Reshaping a minibinder for a Heliobacterium HPt domain

The binder covers a mostly helical surface on an HPt domain-containing protein from Heliobacterium, where hydrophobic side chains lie among charged, largely acidic ones. The binder has 72 residues and meets this surface mainly through its first helix. All structures and binding outcomes here are computed predictions, not assay measurements.

Target sequence: MGYSIEEAAAALTLAPEDLQDIFEAFFAEAAETLERCEPAIRNGDFAMLGELVHDLKGSASNLRMEQVRELAYQLELAAKEGNMEKIQTDFSKLSLEVVRLKEQIQRYYE

Starting binder: GLSLRQLRRKREFLRKMIEKLEERLRELERSGGEESEEAAARLRGLLAALEYDYRQAEEEIEEAERRERAAQ

Predicted starting complex, target first:
């Protein structure tokens, strides 16, 4: 069943209409964060990578985006371990989920 | 750490959430009844956490701006 905008809004004591511009702000932040993850991964800067995904995890948690939060958490753990193969896999999963969720949310408000 | 641009986006994200939740809290406070007061109590807790994060983001922004001025 995936992410429900109506359930997330209810959990925040808001209407779905209140979330539209908040979602726009989230995805703008997420896009920049993910863009910065790429050179951090290439350069082996795992401290920077961890900080970036930790921030994204917090924003996703505030919007109850559990799949994004979980994938960001797993990438954060992989960064602390310095496991490059896991980092690359988890970054791909996180990036794809952010795209999928953005498209779901855009369709909801069409 | 986070870039100045990222910190400003985080602050904007938090500001939008806080504004909407504050508006909702005012509506609940005008209403009476047990259900409205329970929702208001939960919302006050969420707002306190978001306001703390907002203040932290502002402190980080100010520090980042000082570092940029010092480097010029």
């Amino acid at each position: 069943m995936g992410y429900s905008i109506e359930e997330a809004a209810a959990a925040l004591t808001l209407a779905p209409e209140d979330l539209q511009d908040i979602f726009e702000a989230f995805f703008a932040e997420a896009a920049e964060t993910l863009e910065r993850c790429e050179p951090a991964i290439r350069n082996g800067d795992f401290a920077m990578l961890g900080e970036l995904v930790h921030d994204l995890k917090g924003s996703a948690s505030n919007l109850r985006m559990e799949q994004v939060r979980e994938l960001a958490y797993q990438l954060e753990l992989a960064a602390k371990e310095g496991n490059m193969e896991k980092i690359q896999t988890d970054f791909s999963k996180l990036s794809l989920e952010v795209v999928r969720l953005k498209e779901q949310i855009q369709r909801y408000y069409e | 750490g986070l870039s100045l641009r990222q910190l400003r986006r985080k602050r904007e994200f938090l500001r939008k959430m806080i504004e909407k939740l504050e508006e909702r809290l005012r509506e609940l406070e005008r209403s009476g009844g047990e259900e409205s007061e329970e929702a208001a109590a939960r919302l006050r807790g969420l707002l306190a956490a978001l306001e703390y994060d907002y203040r932290q983001a502002e402190e980080e922004i100010e520090e980042a701006e000082r570092r940029e001025r010092a480097a010029q």

Each step makes a swap in the incumbent, the best design so far, and is judged against it. Only improvements carry forward.

If K10H were made, would you expect a stronger or weaker binder?

Prediction: Neither; comparable to before. On the binder's first helix, Lys10 forms a salt bridge with target Asp55. Histidine instead hydrogen-bonds to target Glu29 and Ser59, while binder Gln6 loses its bond to target Thr33. The exchange of polar contacts appears to balance out.

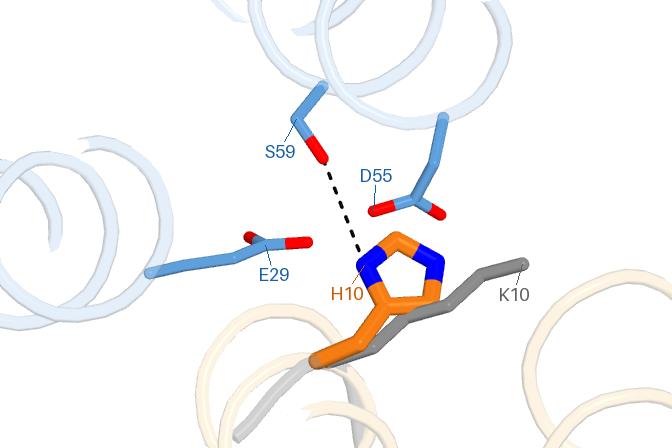
K10H beside target Glu29, Asp55 and Ser59, with the old side chain gray, the new one orange and target residues blue. Throughout, dashed lines are the polar contacts of just the one model drawn; the discussion ignores those that don't recur across predictions.

Does Q6Y do anything to predicted binding at all?

Prediction: Yes, it weakens it greatly. Gln6, on the first helix, hydrogen-bonds to target Thr33 and Arg36. Tyrosine bonds to target Asp55 instead, and binder Gly1, Leu2 and Lys16 all lose interactions, suggesting that the bulky ring disturbs the helix's seating.

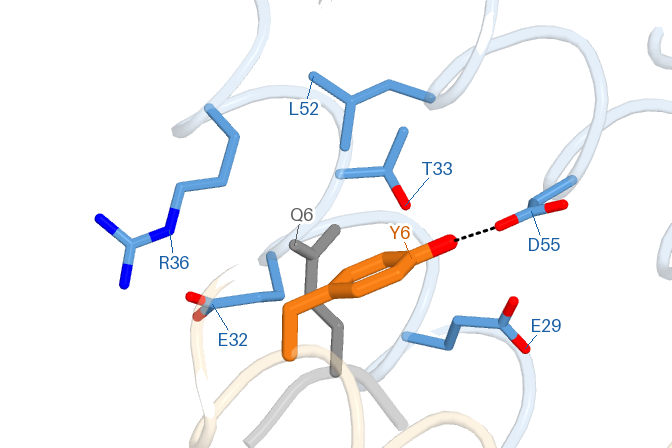
Q6Y with target Thr33, Arg36, Leu52 and Asp55.

Does K20A make this a weaker predicted binder?

Prediction: No, a stronger one, and it becomes the incumbent. Lys20, farther along the first helix, lies against target Leu14, Asp18 and Ile22; alanine touches only Leu14. A methyl group may avoid the cost of confining a long, charged chain beside hydrophobic residues.

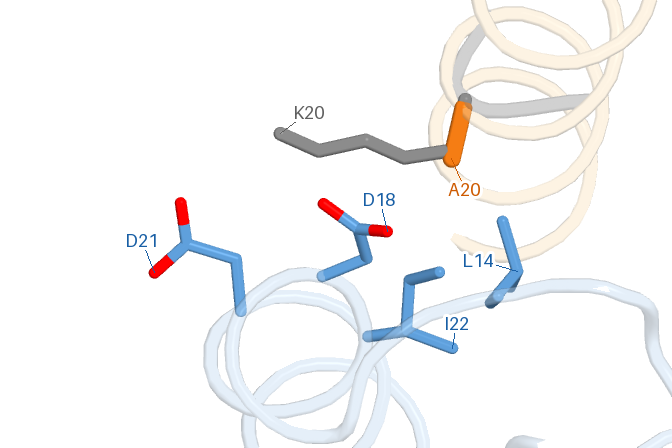
K20A with target Leu14, Asp18, Asp21 and Ile22.

Would K10L be expected to mature affinity?

Prediction: No, it erodes affinity sharply. Leucine cannot reproduce lysine's salt bridge to target Asp55, and the variant cannot be placed reliably on the target. Since histidine is tolerated, the likely need is a polar group rather than that particular bridge.

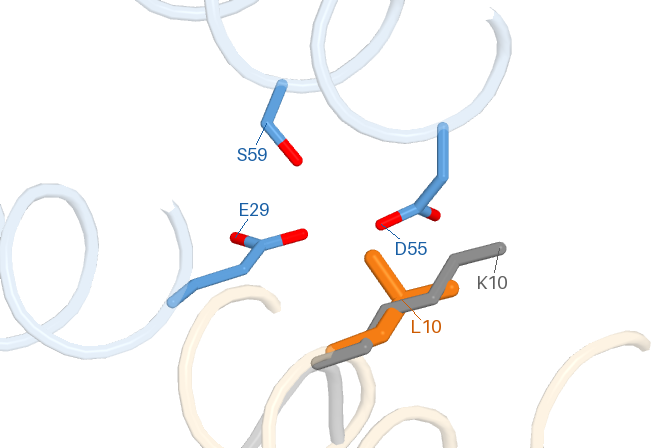
K10L with target Glu29, Asp55 and Ser59.

If R24K were made, would you expect stronger or weaker binding?

Prediction: Neither; it is much the same. Arg24, on the first helix, hydrogen-bonds to the backbone of Thr13 in a target loop. Lysine loses the bond but still rests against Thr13, so the bond itself seems dispensable.

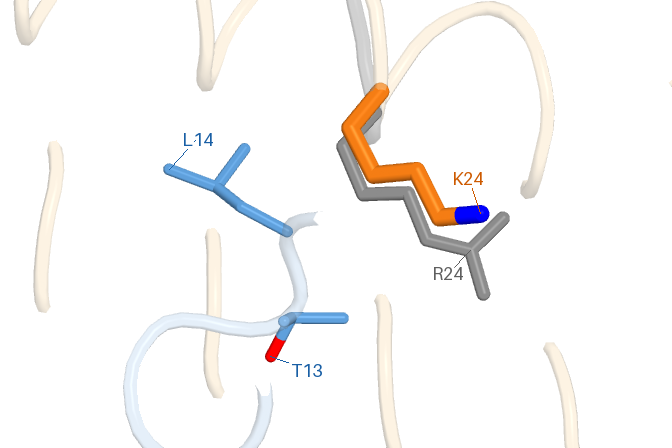
R24K with target Thr13 and Leu14.

Does R24F have any effect on modelled binding?

Prediction: Yes, it weakens it severely. Where arginine meets target Thr13, phenylalanine yields no trustworthy arrangement to inspect. With lysine acceptable, this spot may prefer a flexible, positive side chain to a rigid, nonpolar ring.

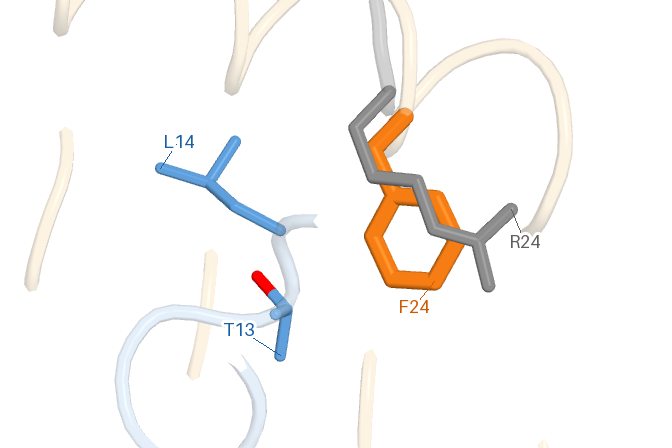
R24F with target Thr13 and Leu14.

Does R42Y weaken the binder's predicted hold on the target?

Prediction: No, it strengthens it, and the swap joins K20A in the incumbent. Arg42, on the second helix, has no lasting contact with the target. Tyrosine hydrogen-bonds to target Arg64 and the backbone of target Ala11, and binder Ser3 gains contact with target Arg36. Bringing the second helix into the interface probably helps.

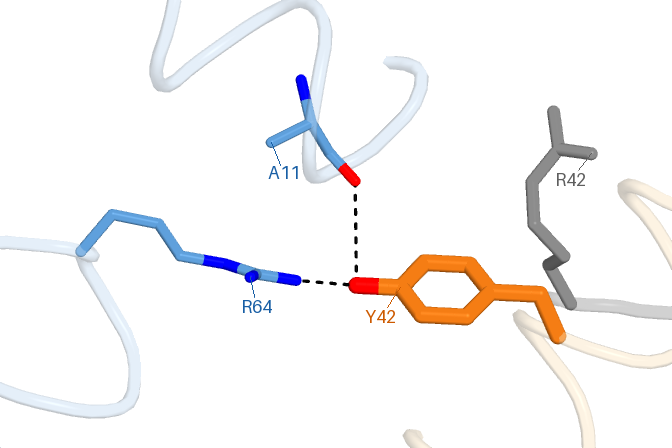
R42Y with target Ala11 and Arg64.

Would Q6A count as a predicted affinity-maturing change?

Prediction: No, it erodes affinity. Alanine gives up glutamine's hydrogen bonds to target Thr33 and Arg36 and only grazes Glu32. Binder Gly1 and Ser3 also let go of Arg36, and new contacts from binder Leu2 and Lys10 apparently fail to compensate.

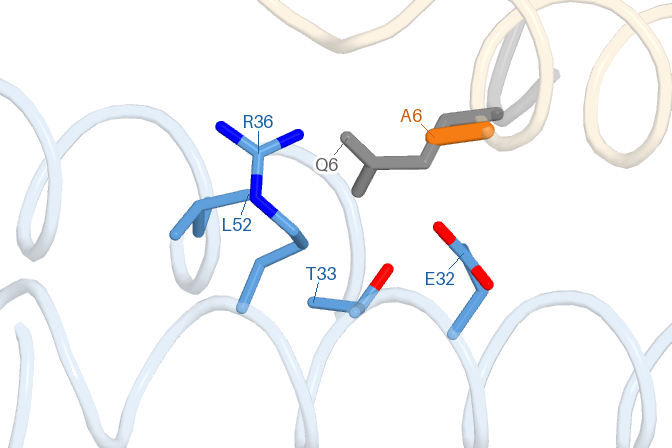
Q6A with target Glu32, Thr33 and Arg36.

If A20R were made, would the modelled binder be stronger or weaker?

Prediction: Weaker. Arginine keeps alanine's contact with target Leu14, reaches Ile22, hydrogen-bonds to the Asp18 backbone and forms a salt bridge with Asp21. These gains do not explain the outcome. As with lysine here, ordering a long, charged chain and stripping away its water may cost more than it returns.

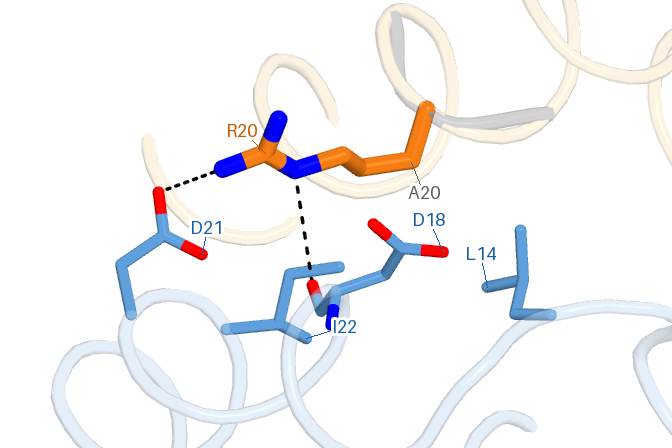
A20R with target Leu14, Asp18, Asp21 and Ile22.

Does L2I change computed binding at all?

Prediction: Yes, it weakens it. Leu2, in the binder's opening loop, sits against target Asp55, whereas isoleucine shifts to Glu51 and Leu52. Binder Gly1, Ser3 and Gln6 lose interactions with target Glu51, Arg36 and Thr33, respectively. Branching closer to the backbone may unsettle the loop.

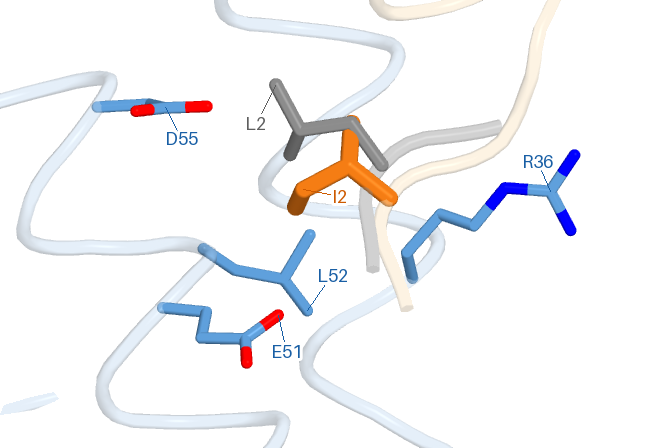
L2I with target Arg36, Glu51, Leu52 and Asp55.

Does K16W make the design a weaker predicted binder?

Prediction: Yes, far weaker. Lys16, on the first helix, lies along target Asp21, Ile22 and Ala25. The tryptophan variant's placement is too uncertain to read contacts from, though its broad ring may simply not fit.

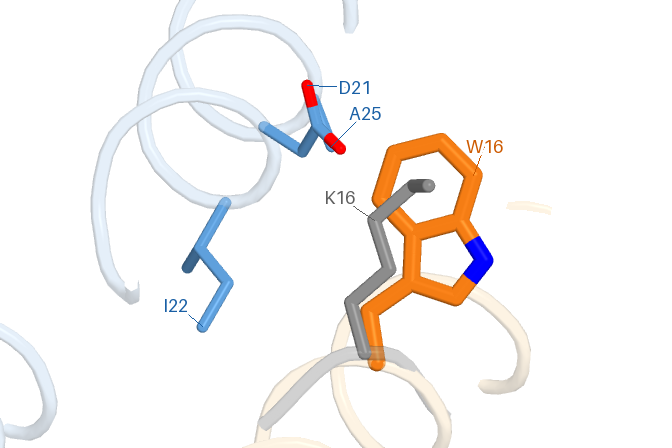
K16W with target Asp21, Ile22 and Ala25.

Would R9L be expected to mature affinity?

Prediction: Yes, affinity improves, and the incumbent takes on the swap. Arg9, on the first helix, touches target Ala28 and Glu29. Leucine keeps both and adds Glu32, while binder Lys10 and Leu43 gain contact with target Glu29 and Thr13, respectively. Leucine plausibly fits well against the alanine and the glutamates' carbon stems.

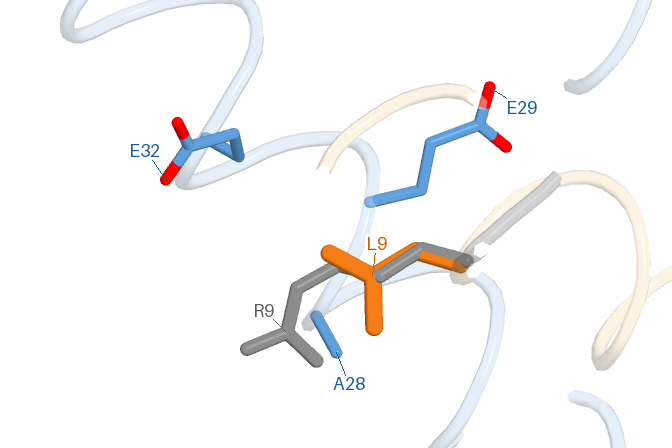
R9L with target Ala28, Glu29 and Glu32.

If Q6T were made, would you expect a stronger or weaker binder?

Prediction: Neither; it is comparable. Threonine only brushes target Glu32, Thr33 and Arg36, without glutamine's hydrogen bonds. Losing those bonds therefore cannot fully explain alanine's result. A modestly sized polar residue may be enough, though the contacts leave the reason open.

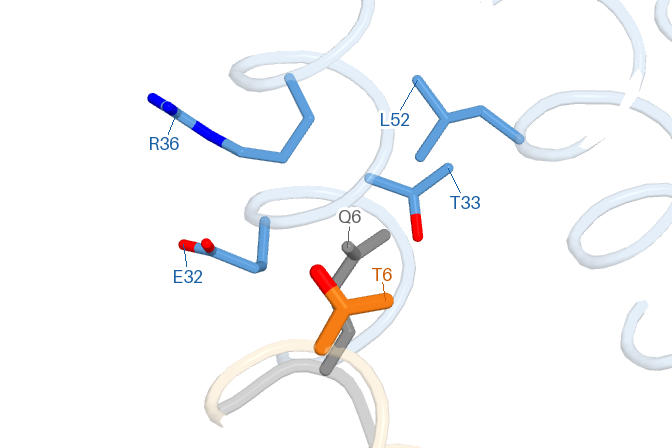
Q6T with target Glu32, Thr33 and Arg36.

Does R5K do anything to predicted binding?

Prediction: Not really, it is neutral. At this first-helix position, arginine and lysine both lean on target Glu32 and form a salt bridge with it, so either positive group seems to serve.

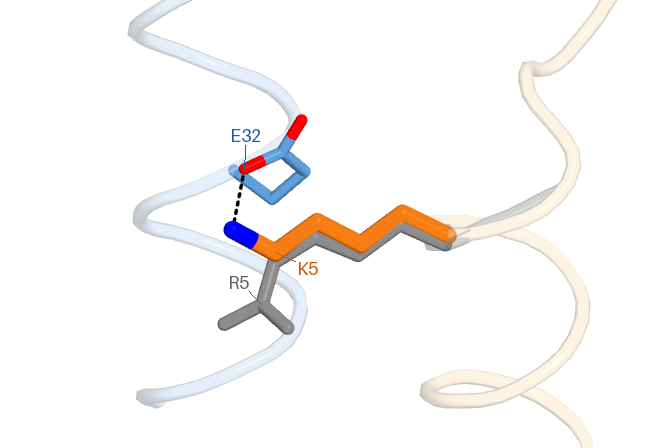
R5K with target Glu32.

Does L21E weaken modelled binding to the target?

Prediction: Yes, by a wide margin. Leu21, on the first helix, nestles against target Leu12 and Leu14. No dependable complex emerges with glutamate, probably because a charge is costly to bury against those leucines.

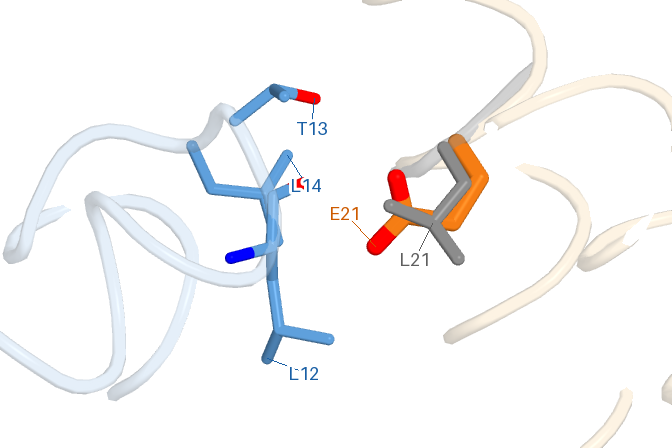
L21E, with the variant laid onto the earlier design's pose, beside target Leu12, Thr13 and Leu14.

Would S3P count as a predicted affinity-maturing change?

Prediction: No, affinity stays flat. In the opening loop, proline touches target Arg36 just as serine does. Binder Gly1 loses its backbone hydrogen bonds, while binder Gln6 trades its bond to target Arg36 for bonds to Glu29 and Asp55. The changes seem to cancel.

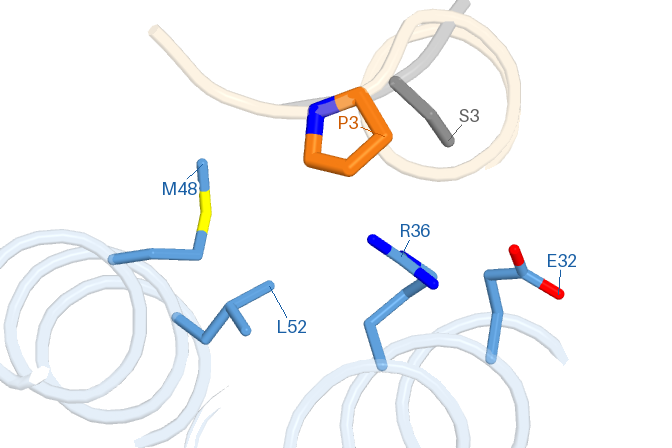
S3P with target Glu32, Arg36, Met48 and Leu52.

The best design overall is K20A+R42Y+R9L. It is predicted to bind far better than the start, and its interface is modelled with confidence.

Final binder: GLSLRQLRLKREFLRKMIEALEERLRELERSGGEESEEAAAYLRGLLAALEYDYRQAEEEIEEAERRERAAQ

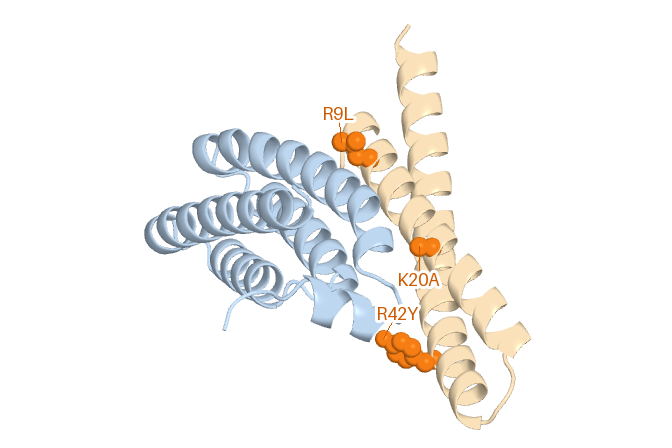
The whole final complex, with the target pale blue, the binder pale orange and the side chains of K20A+R42Y+R9L as orange spheres.

What does this target want from a binder? The predictions favor a helix with a hydrophobic center. Binder Phe13 and Met17, never swapped here, cover the area around target Ile22, Asn62 and Leu63, and binder Leu21 meets target Leu12 and Leu14. Around that center, the binder does best with a small residue at 20, leucine at 9 and a hydrogen-bonding tyrosine at 42. The predictions also favor keeping leucine at 2 and lysine at 16, and accept arginine or lysine at 5 and 24, glutamine or threonine at 6, and lysine or histidine at 10.

They argue against bulky aromatics at binder positions 6, 16 and 24, long positive side chains at 20, glutamate at 21, leucine at 10, alanine at 6 and isoleucine at 2. On this acidic surface, a side chain's local fit appears to be a better guide to predicted binding than added positive charge or extra contacts.